Q: The site on this DUF4105 domain-containing protein from an unclassified Flavobacterium mixes aromatic and aliphatic side chains with charged groups and exposed backbone. How does a 64-residue minibinder cover the greasy parts while satisfying the polar ones?

Target: MKFENVQLDFYSNFLGESEIRLYCNEKDTEFKLNIFEKGPNSHEIIQLRQGENQIYHFSLWDGYFNQINHFLAERVSFIQLPKFIRDYQIGEGWDWNLFYEKITIAELDWVLNQMEYLVKNIDKYKMNFWNFDCVENLYLFLKIVKENNLQLHISKE

Starting binder: SLARQIRLQGIQLSQLAGYIERLADDIEESGGRDEEAIDILNRARKSYPRMYRDYVALVERAAQ

Predicted starting complex, target first:
């Protein structure tokens, strides 16, 4: 199990703007982010390096994530969307005060199915995305997560 | 850049307005009885003022 043929970083050109991270880890390891309390109701994630605590991550600019989520949100009725997708689109996912949310196996399966369609139909959809390489590599990352039965969490940082 | 952040925030506001319209269509089709759609709409309605304030703050920073 390796991410050697997957580009995992689509955020580094956007420092200072919102970042989305998709974290994965083996089921027998503890999912734990480094959270620094700055005040009574203020927290900061001290970002993990790749492989730190046996956790790997895909990182992307919020704008790229917004375009992916918008595509997903148009695929089914708004009520039928996975919770984390719907919450992002109505502005609630921006209040990830816990700094992360677990993505269930059912949610991952649905997202993978839609992203497979998207990638296979690149000629139809490429102009809807500022960076289709990000779309393709996110799809590859999520496939590896599913194929290896890893835990998956999402954080807005 | 600040301009890029303003563009993204504006897009997100426009998308939220569109989702509110979609939810209203769902409620209309159910004759006002789609309690889940009404709940989601109320949550979106609460988010919109916050997102708008964030956008205004970005625009005000750009004007300085």
């Amino acid at each position: 199990m390796k991410f050697e043929n997957v580009q995992l970083d689509f955020y580094s050109n956007f420092l200072g703007e919102s970042e989305i991270r998709l974290y994965c880890n083996e089921k027998d390891t503890e999912f734990k982010l480094n959270i620094f309390e700055k005040g009574p109701n203020s927290h900061e994630i001290i970002q993990l390096r790749q492989g730190e605590n046996q956790i790997y991550h895909f990182s992307l600019w919020d704008g790229y994530f917004n375009q992916i989520n918008h595509f997903l949100a148009e695929r089914v009725s708004f009520i039928q969307l996975p919770k984390f997708i719907r919450d992002y689109q109505i502005g609630e996912g921006w209040d990830w005060n816990l700094f992360y949310e677990k993505i269930t196996i059912a949610e991952l399966d649905w997202v993978l199915n839609q992203m497979e369609y998207l990638v296979k139909n690149i000629d139809k959809y490429k102009m809807n995305f500022w960076n289709f390489d990000c779309v393709e590599n996110l799809y590859l990352f999520l496939k590896i997560v599913k194929e290896n039965n890893l835990q998956l969490h999402i954080s807005k940082e | 850049s600040l301009a890029r952040q303003i563009r993204l925030q504006g897009i997100q506001l426009s998308q939220l307005a569109g989702y509110i319209e979609r939810l209203a269509d769902d409620i209309e089709e159910s004759g006002g009885r789609d309690e889940e759609a009404i709940d989601i709409l109320n949550r979106a309605r609460k988010s919109y003022p916050r997102m708008y304030r964030d956008y205004v703050a970005l625009v005000e920073r750009a004007a300085q």

A: It starts with two helices. The first runs from the target's F14 and W61 to F78, and the second lies along I79, I90 and W94. All structures and binding effects here are computed and would need experimental confirmation.

Q: Are L8M and L23V worth making in the binder?

A: Probably not; binding is predicted to fall sharply. M8 reaches the target's W130 but leaves D62, while the shorter V23 still meets F78. The binder's Q12 also loses its hydrogen bond to Y88. The blame cannot be divided between the mutations.

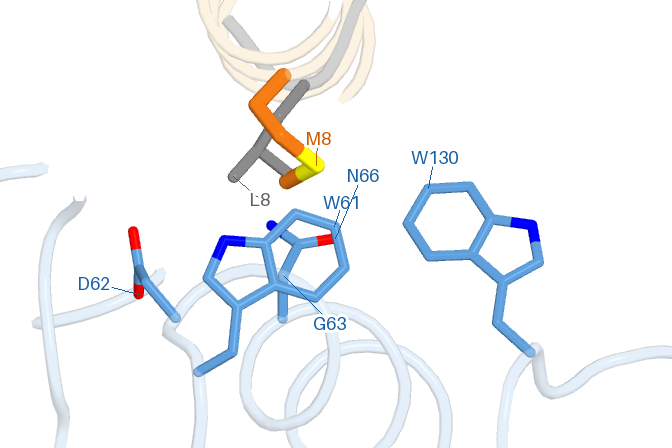
L8M beside target W61, D62 and W130, with the old side chain gray, the new one orange and target residues blue. These views use one predicted model apiece and draw its polar contacts as dashes; only those that persist from model to model count as bonds in the text.

Q: Do L23F and S47T strengthen binding?

A: No, predicted binding gets much weaker. F23 adds target I90 to its F78 contact, but T47 loses serine's hydrogen bond to the I90 backbone. Threonine's extra methyl may misalign the hydroxyl, or the new ring may fit poorly.

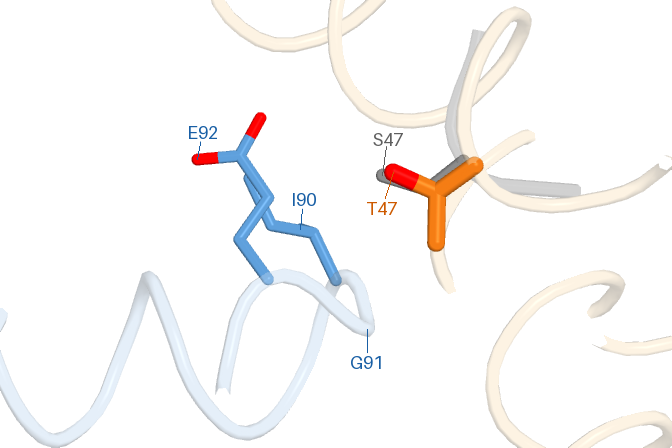
S47T beside target I90, G91 and E92.

Q: Should I11Y with Q15N be considered a downgrade?

A: Yes, a large predicted downgrade. Originally, I11 rests against target W130, and Q15 hydrogen-bonds to N66 and touches H70. This candidate cannot be placed reliably on the target, so its contacts offer no explanation.

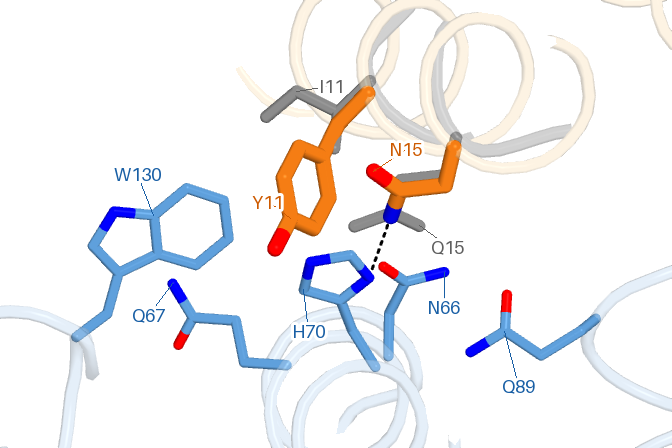
Q15N and I11Y with target N66, H70 and W130.

Q: Would Q12F and I40Q leave the binder binding any differently?

A: Yes, more weakly, by prediction. F12 stays near target D62 and Y88 but cannot form glutamine's hydrogen bonds to them. The polar Q40 trades I90 for F78. Both swaps plausibly mismatch the local chemistry.

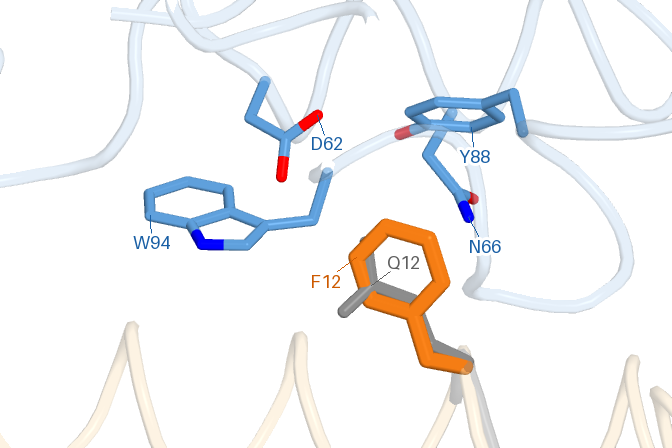
Q12F among target D62, N66, Y88 and W94.

Q: Would R4F with E36L count as affinity maturation?

A: No, it erodes predicted affinity. R4 lies against target F14 and W61 and pairs with E17, whereas F4 only grazes W61. L36 keeps I79 but gives up the salt bridge to R86. The added hydrophobicity apparently does not repay these losses.

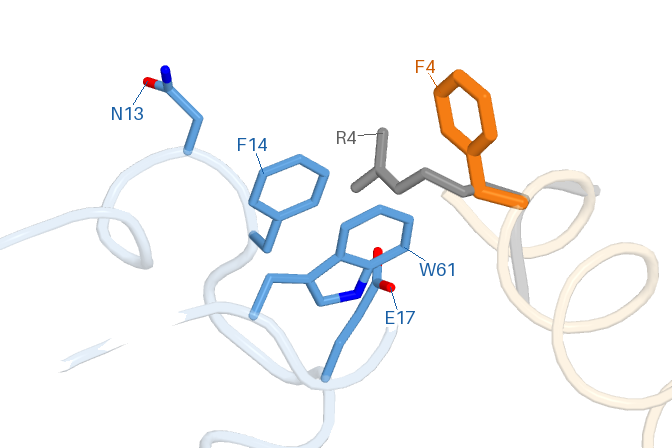
R4F near target F14, E17 and W61.

Q: Is L8M with R43H an upgrade or a downgrade?

A: A steep downgrade in the prediction. M8 again trades target D62 for W130. H43 still touches E92 but loses arginine's salt bridges to D87 and E92 and its contact with I90. Both candidates carrying L8M fare badly, though neither isolates it.

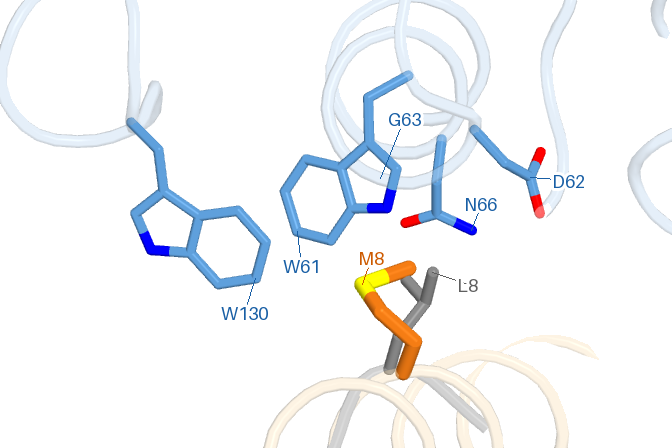
L8M with target W61, G63, N66 and W130.

Q: What about L16S and Y19T: worth it?

A: Probably not; weaker binding is expected. Y19 hydrogen-bonds to target H70 and Q89 and nestles against A73 and F78, while T19 retains only F78. S16 scarcely reaches I90, which leucine covers. The smaller side chains probably leave this patch underfilled.

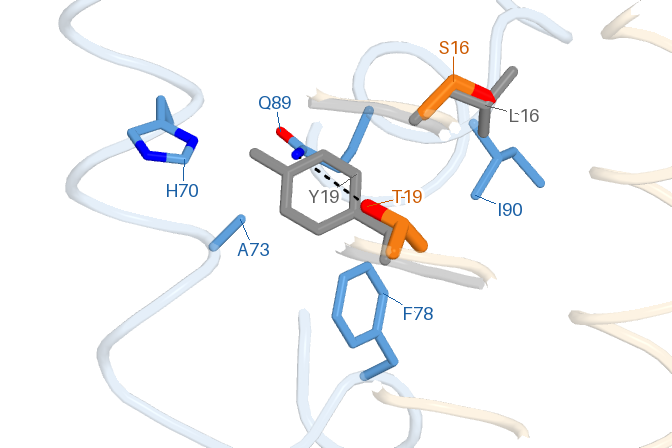
Y19T and L16S near target H70, F78, Q89 and I90.

Q: Do L16Q and R22Y tighten binding?

A: No, modelled binding weakens. Q16 keeps its contact with target I90 and adds a hydrogen bond to that residue's backbone. Y22 stays against F78 but loses arginine's bonds to the A73 and V76 backbone, and the binder's Y19 loses its bond to Q89. The new bond seems insufficient compensation.

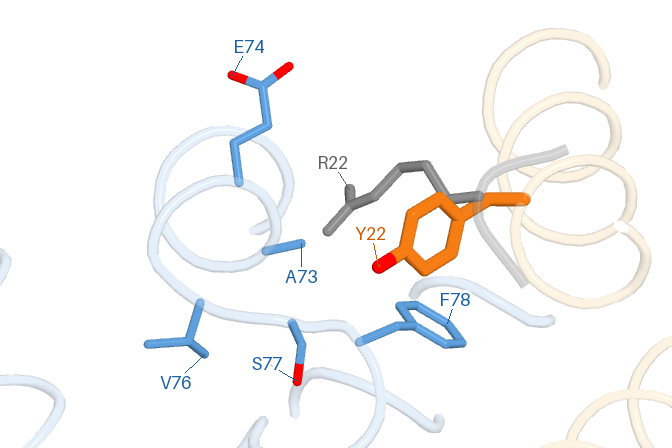
R22Y beside target A73, V76 and F78.

Q: Is R4V with A37V a step down from the working design?

A: Yes, a long step down in predicted binding. V4 touches target W61 but loses F14 and the E17 salt bridge, while V37 meets I79 as alanine does. Both replacements of R4 forfeit the same partners, suggesting that its length and charge matter.

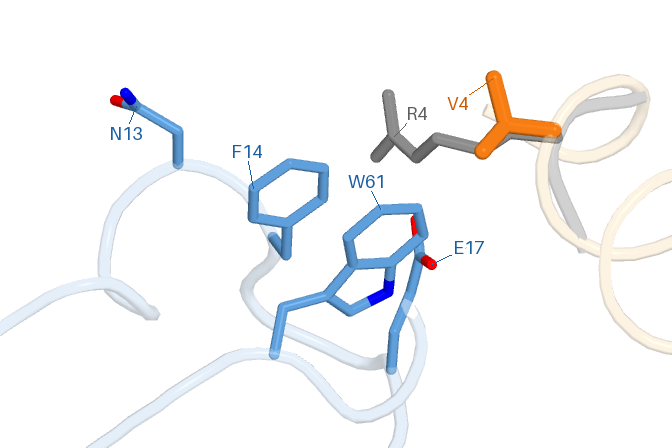
R4V near target F14, E17 and W61.

Q: Would L8V and R43D change how the binder holds on?

A: Yes, it is predicted to hold more weakly. V8 gains target W130 but loses D62 and N66. D43 abandons both salt bridges and puts a negative charge beside E92. As with histidine, this acidic patch probably misses arginine's long, positive side chain.

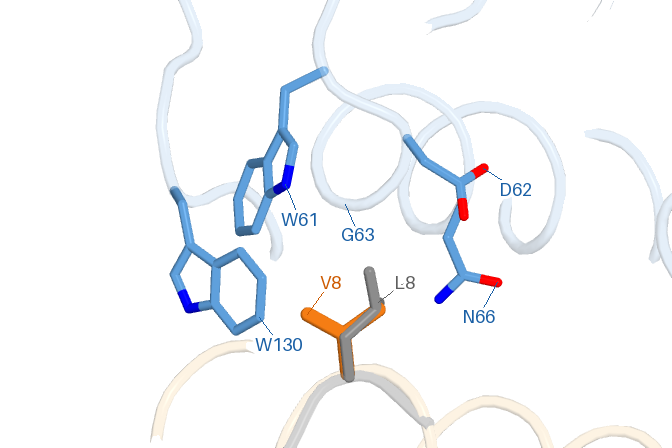
L8V among target W61, D62, N66 and W130.

Q: Do Q9V and L16F mature affinity?

A: No, computed affinity declines. Q9 only brushes target W94, and V9 has no lasting contact. F16 meets I90 as leucine does, while the binder's Y19 stops nestling against H70. These small shifts do not clearly explain the decline.

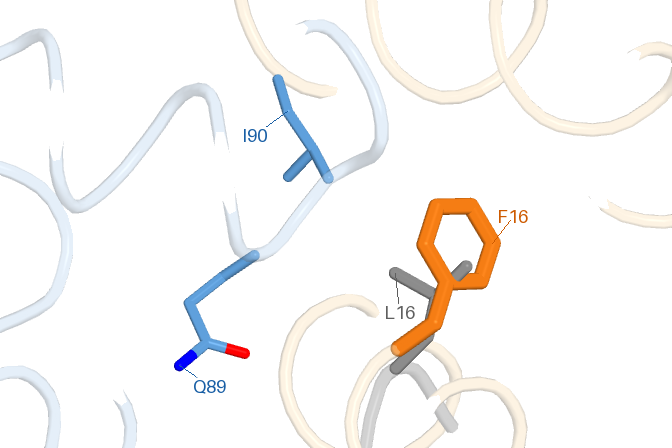
L16F beside target Q89 and I90.

Q: Upgrade or downgrade: Q9R with M51L?

A: A predicted upgrade, and this becomes the working design. The contacts do not explain it. R9 sits near the target's similarly charged K156, and L51 loses methionine's contact with W94. The backbone of binder S1 gains a hydrogen bond to E17, but that also appears in weaker candidates. E36 loses its salt bridge to R86, which therefore looks dispensable.

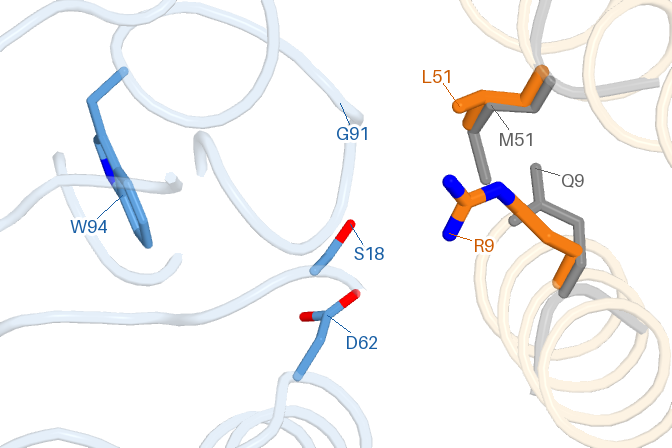
Q9R and M51L with target S18, D62, G91 and W94.

Q: Is it worth adding R22L and D34Y?

A: Not for binding; essentially no change is expected, so neither is kept. L22 loses arginine's hydrogen bond to the target's A73 backbone, and Y34, in the binder's loop, loses a faint contact with I79. A new salt bridge from binder R50 to D95 may compensate, or R22 may simply matter little.

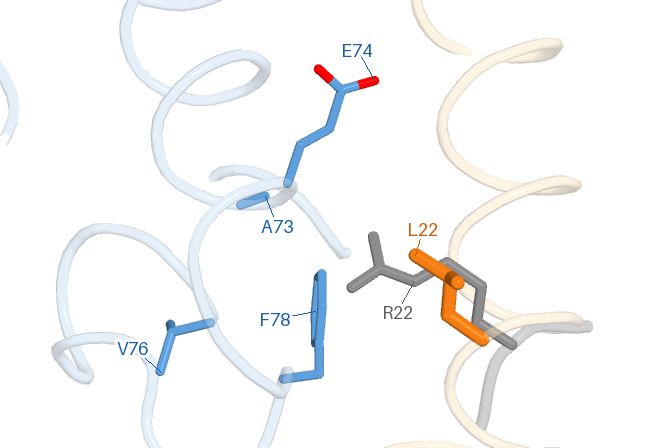
R22L near target A73, V76 and F78.

Q: Do I11E and L41Y strengthen binding?

A: Yes, predicted binding strengthens, and both join the working design. E11 lies against target W130 as isoleucine does, and position 41 has no persistent target contact before or after. Nearby, binder L8 gains W130, R9 gains W94, and Q12 gains N66 while losing its bond to Y88. The first helix may settle better, but neither mutation can be credited alone.

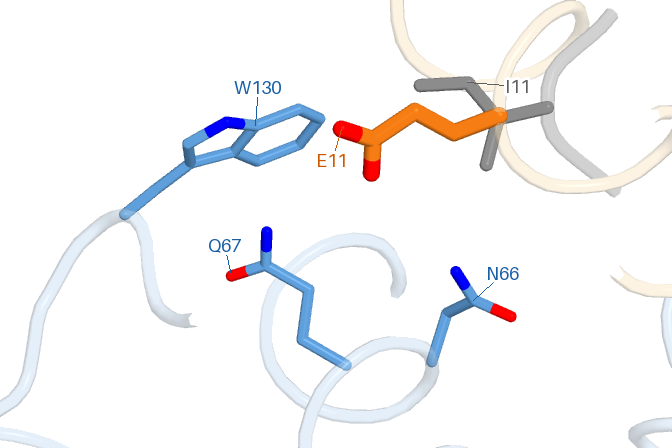
I11E with target N66, Q67 and W130.

Q: Should Q5E with R50K count as a downgrade?

A: Yes, a predicted downgrade. E5 puts a negative charge beside target E17, where neutral glutamine rests. K50 preserves arginine's salt bridge to D95, and binder R9 slips off W94. Repulsion from E17 is a plausible cause, though the pairing leaves that unproven.

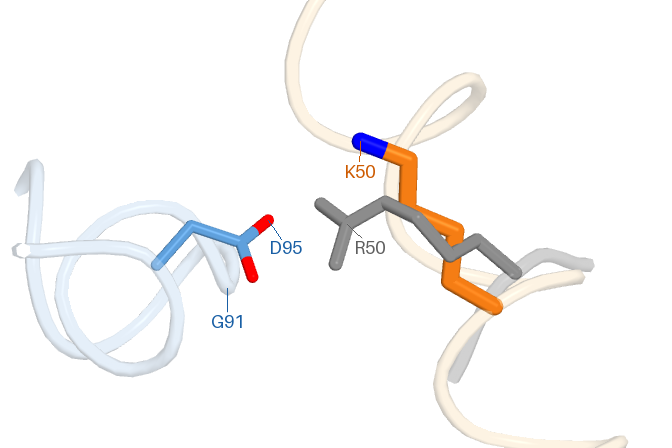
R50K beside target G91 and D95.

Q: Would Q15E and Y19H make any difference?

A: Yes, much weaker binding is predicted. E15 hydrogen-bonds to target H70 in place of N66. H19 keeps F78 and the bond to Q89 but loses H70 and A73, and binder R22 loses its bonds to the target backbone. Like threonine, histidine seems too small to span tyrosine's site.

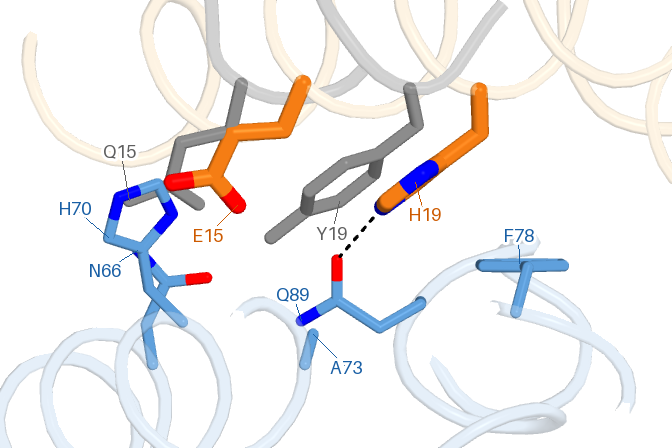
Y19H and Q15E among target N66, H70, A73, F78 and Q89.

Q: Would E29D with D34N mature affinity?

A: No, predicted affinity stays flat, and the working design is unchanged. Position 29 has no stable target contact with either acid, and N34 skims target I79 just as aspartate does. Both positions seem peripheral.

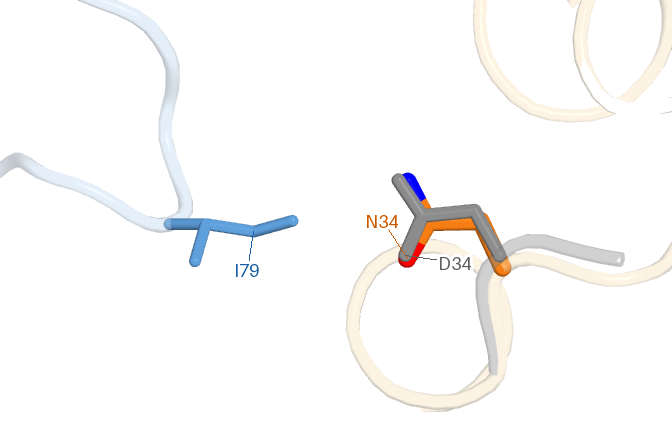
D34N near target I79.

Q: Which design comes out best?

A: The one carrying Q9R, I11E, L41Y and M51L. It is predicted to bind far better than the start, with a confidently modelled interface in which both R9 and L51 touch target W94.

Final binder: SLARQIRLRGEQLSQLAGYIERLADDIEESGGRDEEAIDIYNRARKSYPRLYRDYVALVERAAQ

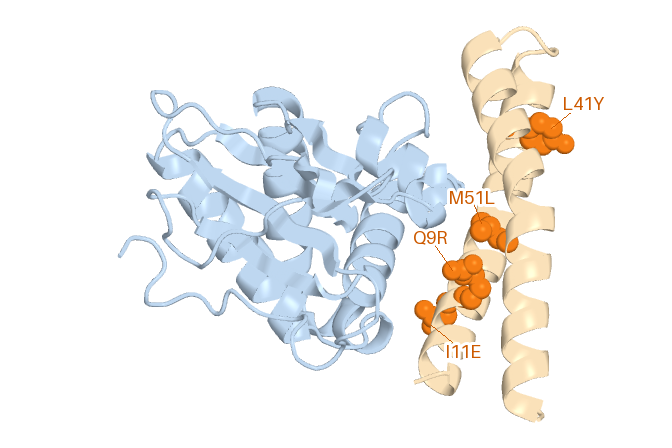
The final complex, with the target pale blue, the binder pale orange and side chains that differ from the start as orange spheres.

Q: What does this target want from a binder?

A: Every mutation comes paired, so the preferences at single positions are inferences. On the binder's first helix, the predictions favor a long cation at 4 for target F14, W61 and E17, and leucine at 8 between W61, N66 and W130. They favor glutamines at 12 and 15 around N66, tyrosine at 19 spanning H70, A73, F78 and Q89, and leucines at 16 and 23 against I90 and F78.

On the second helix, they favor isoleucine at 40 against I90, arginine at 43 for D87 and E92, serine at 47 for the I90 backbone, and a positive charge at 50 for D95. R9 with L51, and E11 with Y41, are favored as pairs, for reasons the contacts leave uncertain. Positions 22, 29 and 34 look more tolerant.

The predictions disfavor acids facing target E17 or E92, smaller residues at 19, and hydrophobic replacements that sacrifice the polar contacts of binder R4 or Q12.